A nanobody against a plant short-chain dehydrogenase

The target was a short-chain dehydrogenase from a flowering plant (Mesangiospermae), possibly just one domain of the protein. The site spanned a helix bearing both charged and hydrophobic side chains, the loops at its ends and the neighboring strands. The binder was a nanobody of 118 residues, numbered here sequentially rather than by an antibody scheme.

Target sequence: MRGHNSMENQGKKVLLTSNGDEISINIAYHLAQRGCRLVLMGNEGQLRSAADKIKGSLSGVVSVEVVGLDMEEESEAVFDDAVEKARRVLGNLDAFVNCYSYEGELTD

Starting binder sequence: EVQLVESGGGLVQAGGSLRLSCAASGSITLISINRWYRQAPGKQRELVASIRFGDIRYYVDSVKGRFTISRDNAENTLYLQMNSLKPEDTAVYYCWDRQLVLSRDDYWGQGTQVTVSS

Predicted starting complex, target first:
Amino acid sequence: MRGHNSMENQGKKVLLTSNGDEISINIAYHLAQRGCRLVLMGNEGQLRSAADKIKGSLSGVVSVEVVGLDMEEESEAVFDDAVEKARRVLGNLDAFVNCYSYEGELTD
Amino acid sequence: EVQLVESGGGLVQAGGSLRLSCAASGSITLISINRWYRQAPGKQRELVASIRFGDIRYYVDSVKGRFTISRDNAENTLYLQMNSLKPEDTAVYYCWDRQLVLSRDDYWGQGTQVTVSS
């Protein structure tokens, strides 16, 4: 009678921005493992590959979706559409995790 | 009540400079997506500058190289440094904030007038 189903962070909806780097993907993996519903935002090809690996590595049903966005996109309309697409996929956001780092932020 | 408050507007000669500030109060934290918009008389409100995740900054073409958007997390304040001002920059300037988690609302300041005389 003491089941584990649906008693953790299941259904917590998380938007995570990522460069596709190992650290951010490990964070996404652990969030998915805890039952979070994820949208990964960033380079679609890299993040699609990462999402597939996460889903393949975890048993059970995991929700890891990808919304492509070049973080250096010059069009605010394109940027806004991607943010809204992530919100529509998740319905609402419980957390935002910014794992994207522009190359200048990590030096000094 | 009012959660974003702009200041620093005024009358300035062409070629001059102004620094606009937008102070957030209450539970608003300026950390996700922040922008400056402006509205000239008889025109629609238009984007001027945006600062996004990772402090990536974008500007409309007409202000590139002259305006700089920035924010200070410690002071919870958004800035617009405006250099080489032109009469066509005359407008009411508005601060804007999008909350991603705590609220679904976009927040607007009340606006500050910038008037550039020739």
């Amino acid at each position: 009678m003491r089941g584990h189903n649906s008693m953790e962070n299941q259904g917590k909806k998380v938007l995570l921005t990522s460069n596709g780097d190992e650290i951010s993907i490990n964070i996404a993996y652990h969030l998915a493992q805890r039952g979070c519903r994820l949208v990964l935002m960033g380079n679609e090809g890299q993040l699609r590959s990462a999402a597939d690996k996460i889903k393949g590595s975890l048993s059970g049903v995991v929700s890891v979706e990808v919304v492509g966005l070049d973080m250096e996109e010059e069009s605010e309309a394109v940027f806004d559409d991607a943010v809204e697409k992530a919100r529509r996929v998740l319905g609402n956001l419980d957390a935002f995790v910014n794992c994207y780092s522009y190359e200048g932020e990590l030096t000094d | 009540e009012v959660q974003l408050v702009e200041s620093g507007g005024g009358l300035v000669q062409a070629g001059g400079s102004l620094r606009l500030s937008c102070a957030a109060s209450g539970s608003i934290t300026l950390i996700s997506i922040n922008r400056w918009y402006r509205q000239a008389p008889g025109k629609q409100r238009e984007l001027v500058a945006s600062i996004r995740f990772g402090d990536i900054r974008y500007y409309v073409d007409s202000v590139k190289g002259r305006f700089t958007i920035s924010r200070d997390n410690a002071e919870n304040t958004l800035y617009l440094q405006m250099n080489s001002l032109k009469p066509e920059d005359t407008a009411v300037y508005y601060c804007w904030d999008r909350q991603l988690v705590l609220s679904r609302d976009d927040y607007w300041g009340q606006g500050t007038q910038v008037t550039v005389s020739s």

All structures and binding outcomes described here were computed, and none was measured. At each step, a script made substitutions in the working design, the best binder so far, and the variant was compared with it. Substitutions came in pairs, so neither member could be judged alone.

In step 1, with p.Ile33Val+p.Arg35Asn in place, the binder was predicted to fall far short of the working design. The model could not place it reliably. In CDR1, Ile33 had rested against target Phe79, while Arg35 had formed salt bridges with target Glu76 and Asp80. Asparagine is short and neutral, so losing that charge pairing was a plausible cause, although valine also offered less bulk than isoleucine.

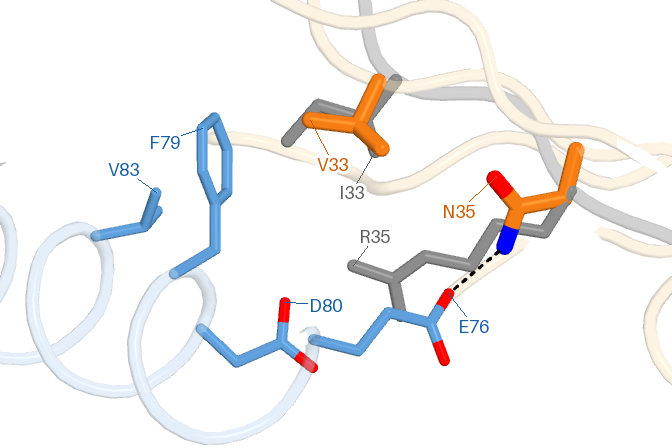
The p.Ile33Val+p.Arg35Asn substitutions near target Glu76, Phe79 and Asp80, with old side chains in gray, new ones in orange and target residues in blue. Only one of the repeated predictions is pictured each time, with dashes for its possible hydrogen bonds; the text counts only contacts that most of the models share.

Step 2 evaluated p.Arg52Ile+p.Tyr58His, and the result was a far looser predicted binder, with no dependable placement. In CDR2, Arg52 had paired with target Glu76, hydrogen-bonded to the Glu73 backbone and lain against Phe79. Binder Tyr58 had touched target Glu74. Isoleucine could supply neither of arginine's polar interactions, which may explain the loss.

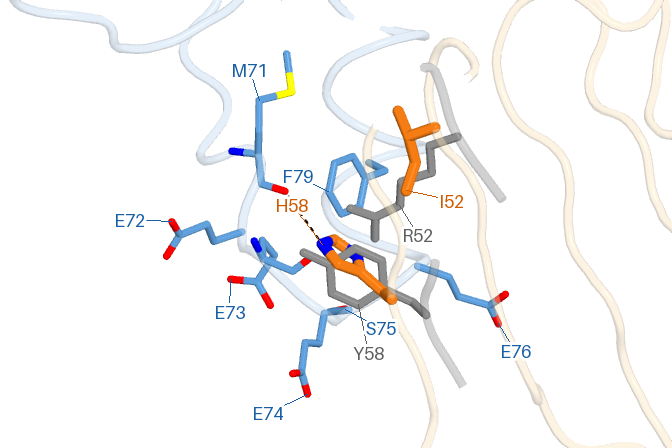
The p.Arg52Ile+p.Tyr58His substitutions near target Glu73, Glu74, Glu76 and Phe79.

In step 3, p.Arg35Ser+p.Tyr58Trp badly hurt predicted binding. The pose was again uncertain, so no new contacts could be read. Serine removed the positive charge facing target Glu76 and Asp80, while tryptophan put a larger ring where tyrosine had met target Glu74.

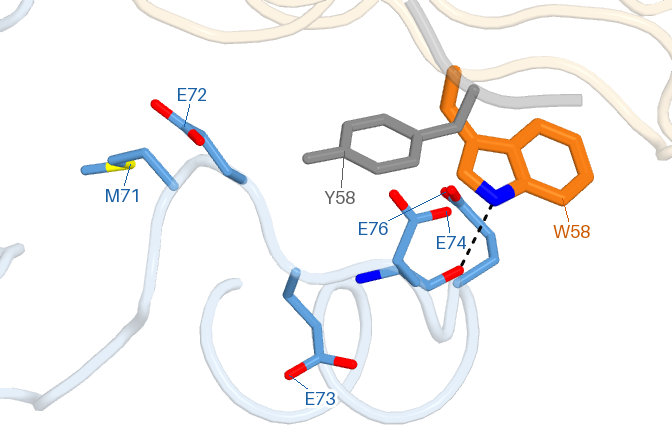
The p.Tyr58Trp substitution near target Glu72, Glu74 and Glu76.

In step 4, p.Ile31Asn+p.Arg104Trp appeared favorable to predicted binding, and the variant became the working design. CDR1 position 31 made no lasting contact in either form. In CDR3, Arg104 had sat beside target Arg87, a pairing of like charges. Trp104 instead lay against target Val83, Arg87, Asn92 and Leu93 and hydrogen-bonded to the Gly91 backbone. The backbone of binder Leu102 also gained a hydrogen bond to target Asn92. Exchanging repulsion for a broad ring that covers nonpolar surface was the likeliest explanation.

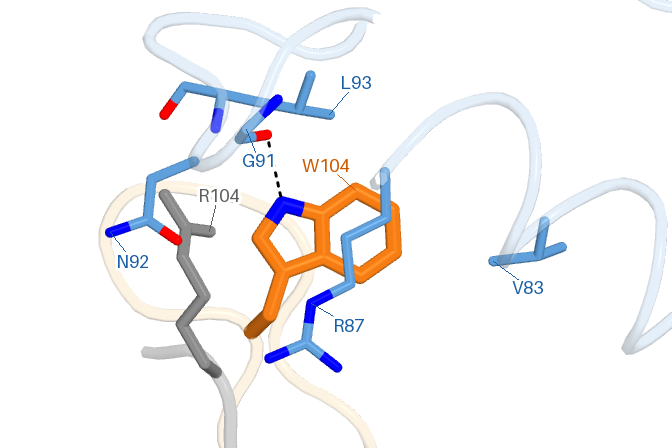
The p.Arg104Trp substitution near target Val83, Arg87, Gly91, Asn92 and Leu93.

In step 5, with p.Ile33Leu+p.Arg35His in place, the modelled binder greatly underperformed the working design. Leu33 kept target Phe79 but lost Val83. His35 hydrogen-bonded to target Glu76, but being shorter than arginine and mostly neutral, it replaced neither salt bridge. Binder Arg98 took up target Asp80, while CDR3 lost contacts with target Asn92 and Asp94.

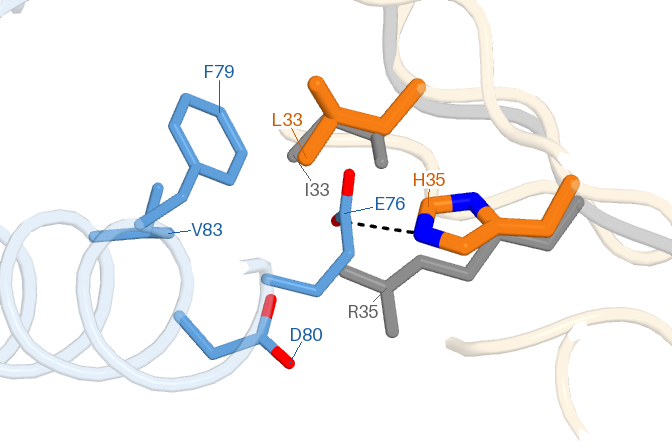
The p.Ile33Leu+p.Arg35His substitutions near target Glu76, Phe79, Asp80 and Val83.

Step 6 evaluated p.Arg35His+p.Phe53Leu, which gave a much looser predicted binder with no trustworthy pose. In CDR2, Phe53 had occupied a largely hydrophobic pocket formed by target Thr17, Met41, Met71, Phe79, Val83 and Phe96. Leucine might fill it less well, but the accompanying loss of Arg35 could have been enough.

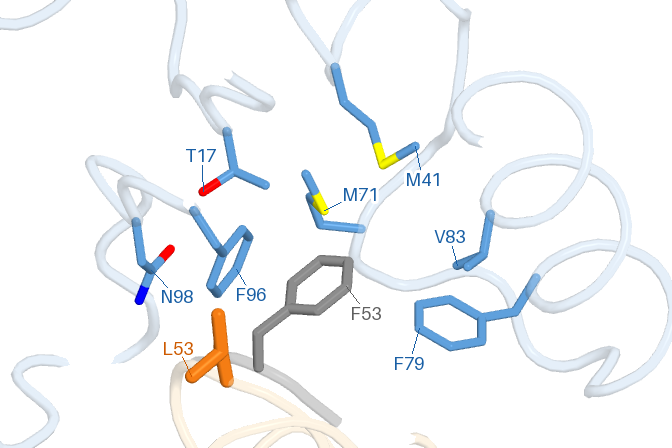
The p.Phe53Leu substitution, laid onto the earlier design's pose, near target Met41, Met71, Phe79 and Phe96.

In step 7, p.Arg98Glu+p.Leu100Met sharply hurt predicted binding and left the placement unresolved. Both positions lay in CDR3, where Arg98 had made no persistent contact and Leu100 had touched target Phe96. Those contacts did not explain so large a loss, though a charge reversal near the target's acidic helix could have contributed.

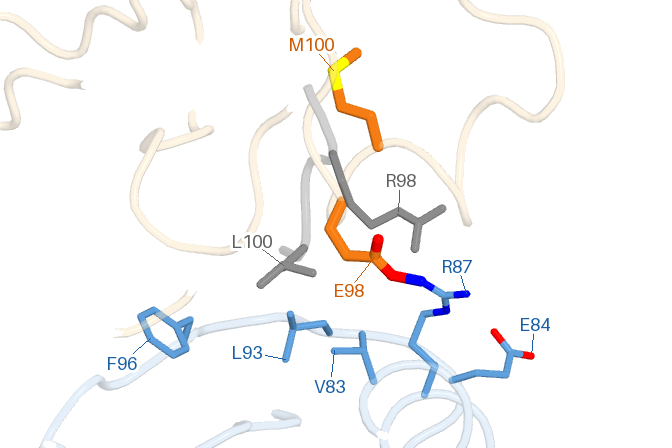
The p.Arg98Glu+p.Leu100Met substitutions near target Glu84, Arg87 and Phe96.

In step 8, p.Leu30Ser+p.Leu102Gly seemed favorable to computed binding, and both substitutions were carried forward. CDR1 position 30 had no steady contact before or after. In CDR3, Gly102 kept leucine's backbone hydrogen bond with target Leu93 but lost the one to Asn92. Binder Asn31 reached target Phe96, while binder Ile33 left target Val83. These exchanges did not clearly explain the gain, though the backbone pairing evidently needed no side chain.

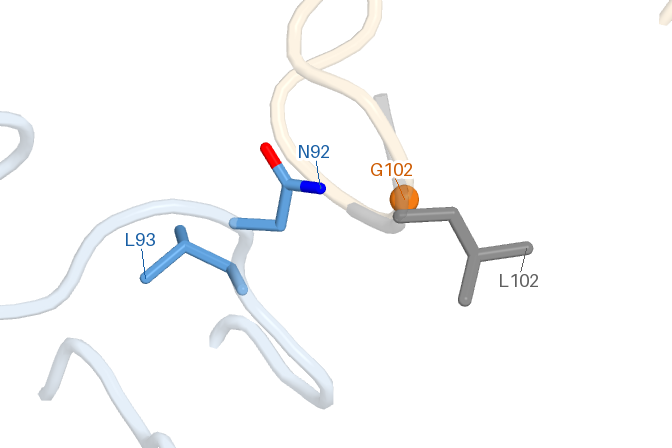
The p.Leu102Gly substitution near target Asn92 and Leu93.

In step 9, with p.Arg35Asn+p.Tyr58Leu in place, the binder was predicted to underperform the working design. Asn35 only grazed target Glu76, and Leu58 brushed target Glu72, Glu73 and Glu74, where tyrosine had leaned on Glu74 and Glu76. Binder Ser50 and Arg52 also lost their polar links to target Glu76, although binder Tyr37 gained one. The network around that glutamate seemed to depend on Arg35.

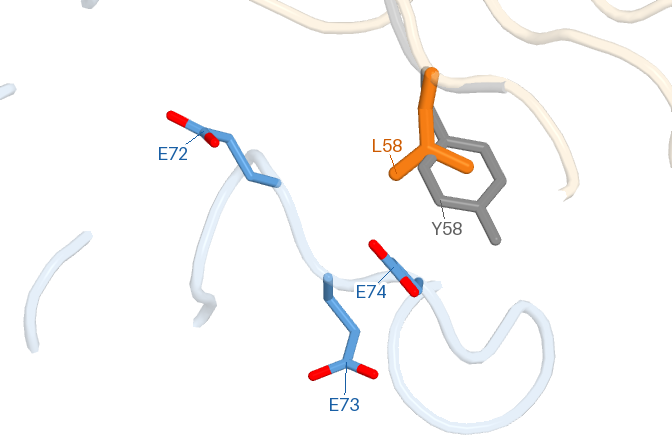
The p.Tyr58Leu substitution, with the old binder laid onto the new pose, near target Glu72, Glu73 and Glu74.

Step 10 evaluated p.Ile33Phe+p.Ile56Met, and the resulting binder was predicted to be about as tight as the working design, which was retained. Phe33 touched target Val83 as well as Phe79. In CDR2, Met56 kept isoleucine's contact with target Met71 and added target Glu72 and Tyr102. Binder Asn31 lost target Phe96. The larger hydrophobic side chains were accommodated without a net benefit.

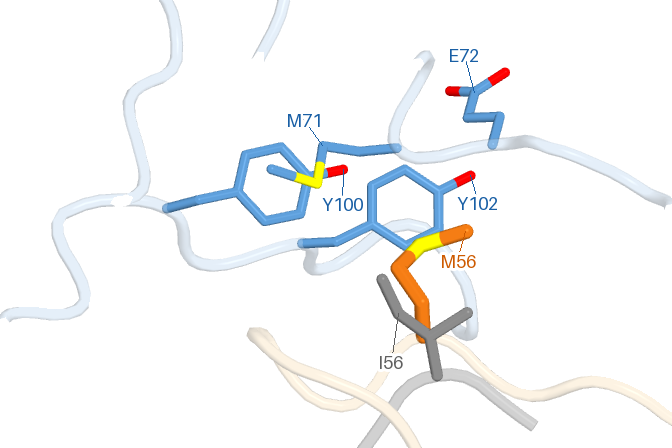
The p.Ile56Met substitution near target Met71, Glu72 and Tyr102.

In step 11, p.Leu100Thr+p.Trp104Asp hurt predicted binding. Thr100 gave up leucine's contact with target Phe96. Asp104 formed a salt bridge with target Arg87 but abandoned tryptophan's contacts with Val83 and Leu93, and binder Gly102 lost its backbone bond to target Leu93. A complementary charge apparently could not make up for the lost nonpolar cover and backbone pairing.

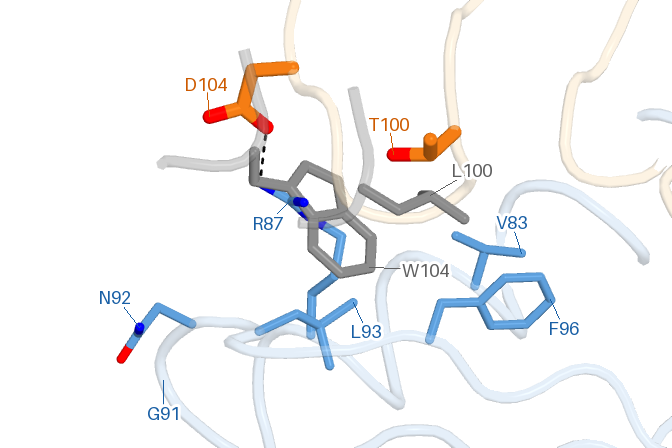
The p.Leu100Thr+p.Trp104Asp substitutions near target Val83, Arg87, Leu93 and Phe96.

In step 12, p.Ile56Phe+p.Val101Ile appeared favorable to modelled binding, and the pair entered the working design. Phe56 extended from target Met71 to target Glu72 and Tyr100. In CDR3, Ile101 kept valine's contacts with target Ala95 and Phe96 and traded Asp94 for Leu93, a more suitable neighbor for a hydrocarbon side chain. Either enlargement could have improved the fit.

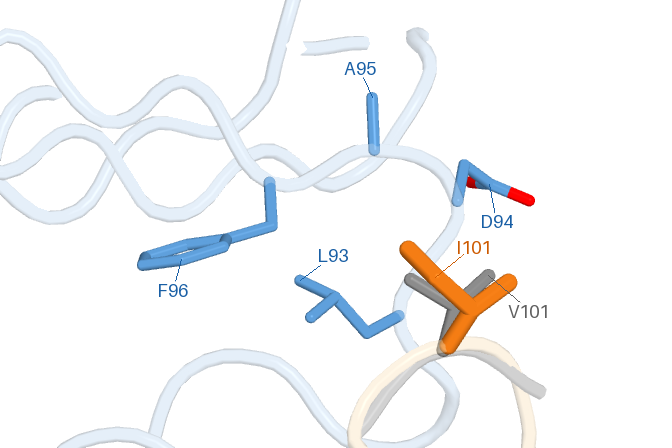
The p.Val101Ile substitution near target Leu93, Asp94, Ala95 and Phe96.

In step 13, with p.Phe53Asn+p.Gly102Tyr in place, predicted binding fell far below that of the working design. Asn53 retained only target Phe96, losing Thr17, Met41, Met71 and Phe79. Binder Phe56 also lost target Met71 and Tyr100. The binder's new Tyr102 preserved the backbone bond with target Leu93, so suspicion fell mainly on the small polar residue in the hydrophobic pocket.

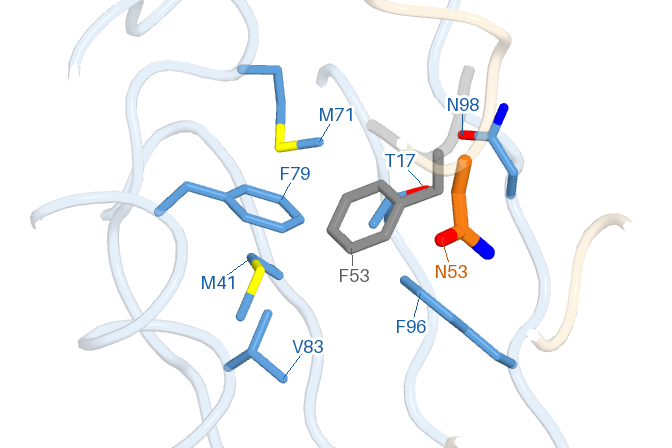
The p.Phe53Asn substitution near target Thr17, Met41, Met71, Phe79 and Phe96.

Step 14 evaluated p.Phe53Tyr+p.Tyr58Asn, and the outcome was a far looser predicted binder. Tyr53 kept most of the pocket but lost target Met41. Asn58 added hydrogen bonds to target Glu76 and the Glu74 backbone, while binder Phe56 lost target Met71 and Tyr100. Burying a hydroxyl in a nonpolar pocket may have been costly, but the contacts alone did not account for the size of the drop.

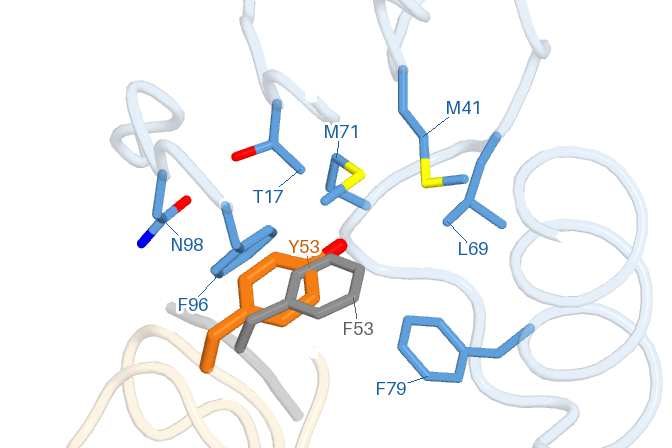
The p.Phe53Tyr substitution near target Thr17, Met41, Met71, Phe79 and Phe96.

In step 15, p.Phe56Asp+p.Ile101Tyr severely hurt computed binding. Asp56 scarcely reached target Met71, lost Glu72 and Tyr100, and brought a negative charge to an acidic loop. Binder Tyr101 touched only target Asp94, where isoleucine had met Leu93, Ala95 and Phe96, suggesting that the ring did not fit along the strand.

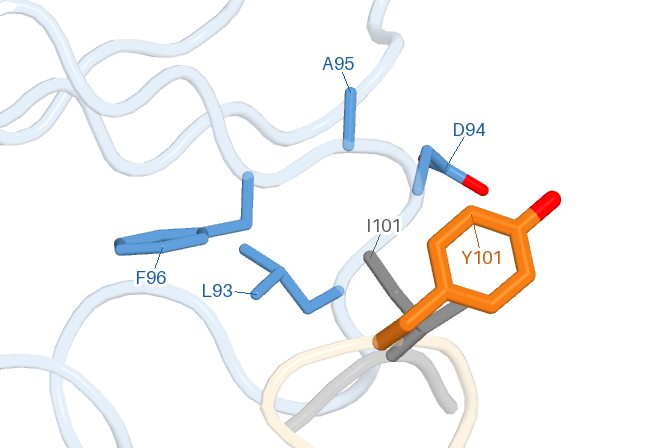
The p.Ile101Tyr substitution near target Leu93, Asp94, Ala95 and Phe96.

In step 16, p.Ile101Val+p.Trp104Pro seemed unfavorable to predicted binding. Val101 regained its earlier contacts, trading target Leu93 for Asp94. Trp104 had covered target Leu15, Val83, Ala86, Arg87 and Leu93 and bonded to the Gly91 backbone, whereas proline merely skimmed Arg87 and Asn92. Valine had served in earlier working designs, so the missing tryptophan was probably the larger cost.

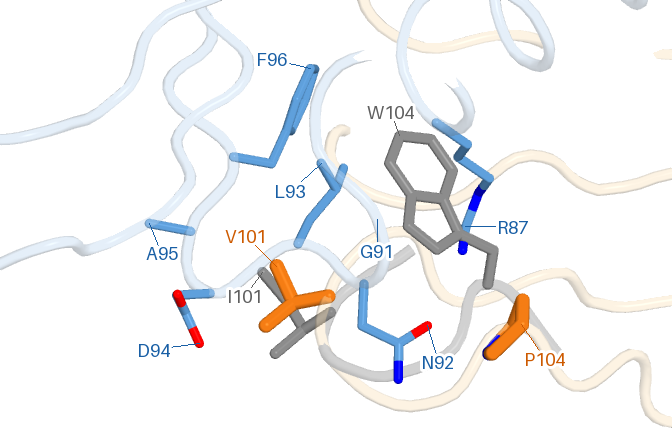
The p.Ile101Val+p.Trp104Pro substitutions near target Arg87, Gly91, Leu93 and Phe96.

In step 17, with p.Phe53Trp+p.Tyr58Leu in place, the binder was predicted to outbind the working design and replaced it. Trp53 kept phenylalanine's pocket contacts, reached target Asn98 and gained a backbone hydrogen bond to target Tyr102. Leu58 retained target Glu74 but not Glu76, and binder Phe56 lost target Met71 and Tyr100. A larger, still mostly nonpolar ring plausibly filled the pocket better. The acceptance of Leu58 here also pointed to Asn35 as the trouble in step 9.

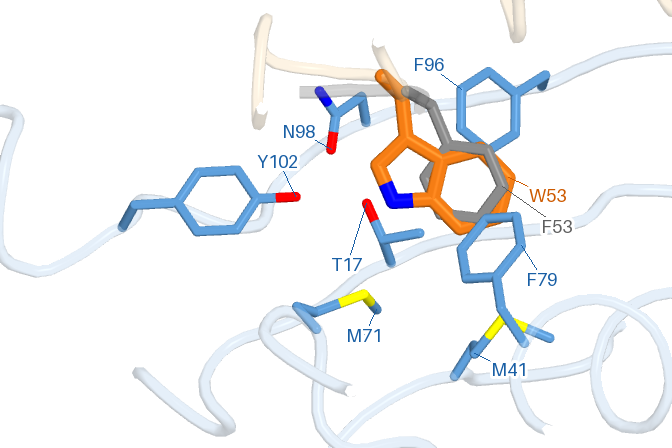
The p.Phe53Trp substitution near target Met41, Met71, Phe79, Phe96, Asn98 and Tyr102.

Step 18 evaluated p.Arg35Tyr+p.Ser50Lys, which produced a much looser predicted binder. Tyr35 hardly met target Glu76 and made no salt bridges. In CDR2, Lys50 replaced serine's hydrogen bond to that glutamate with a salt bridge, and binder Arg98 paired with target Asp80. However, framework Leu47 lost target Glu76, and binder Trp104 lost target Leu15 and Ala86. Positive charges supplied from elsewhere apparently could not stand in for Arg35.

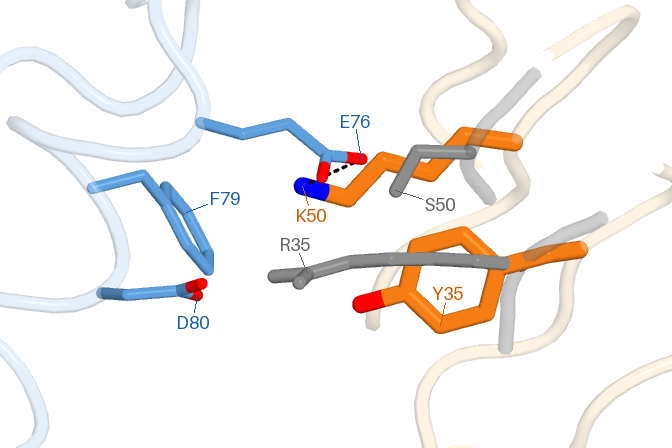
The p.Arg35Tyr+p.Ser50Lys substitutions near target Glu76, Phe79 and Asp80.

In step 19, p.Arg35Leu+p.Leu100Phe greatly hurt predicted binding. Leu35 still touched target Glu76 but could not pair with its charge or that of Asp80. Phe100 met target Val83, where leucine had met Phe96, and binder Ile101 exchanged target Leu93 for Phe96. Binder Arg98 again took up target Asp80 without rescuing the variant.

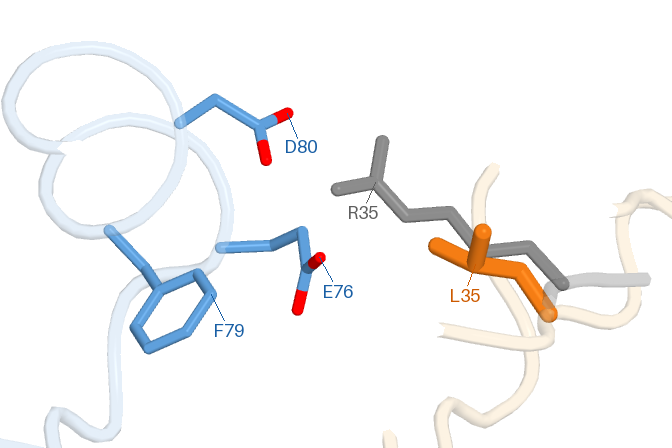
The p.Arg35Leu substitution near target Glu76, Phe79 and Asp80.

The best design overall came from step 17 and carried p.Leu30Ser+p.Ile31Asn+p.Phe53Trp+p.Ile56Phe+p.Tyr58Leu+p.Val101Ile+p.Leu102Gly+p.Arg104Trp. It was predicted to bind far better than the starting design, with a confidently modelled interface.

Final binder sequence: EVQLVESGGGLVQAGGSLRLSCAASGSITSNSINRWYRQAPGKQRELVASIRWGDFRLYVDSVKGRFTISRDNAENTLYLQMNSLKPEDTAVYYCWDRQLIGSWDDYWGQGTQVTVSS

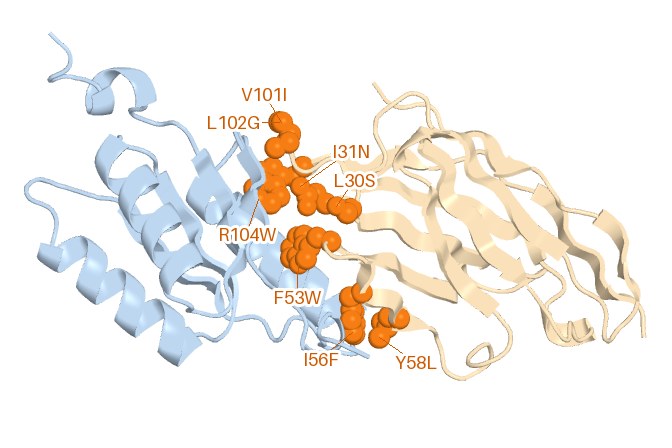
The whole final complex, with the target in pale blue, the binder in pale orange and side chains that differ from the start as orange spheres.

The predictions favored a binder that met the target's acidic patch with arginines and covered the hydrophobic surfaces nearby. Arg35, facing target Glu76 and Asp80, had the strongest support, since every variant lacking it fared worse. Binder Arg52 and Ser50 completed that network, on thinner evidence.

Tryptophan was favored at binder position 53, in the pocket around target Met41, Met71, Phe79 and Phe96, and at position 104, over target Val83, Arg87 and Leu93. Hydrophobic support came from binder Ile33, Phe56, Leu100 and Ile101, while Gly102 paired through its backbone with target Leu93. Position 58 accepted tyrosine or leucine.

The predictions argued against replacing Arg35, putting smaller or more polar residues at 53, placing acids at 56 or 98, putting tyrosine at 101, or using a charged residue or proline at 104. Each of these preferences was inferred from paired substitutions, and whether any of the designs really binds remains unknown.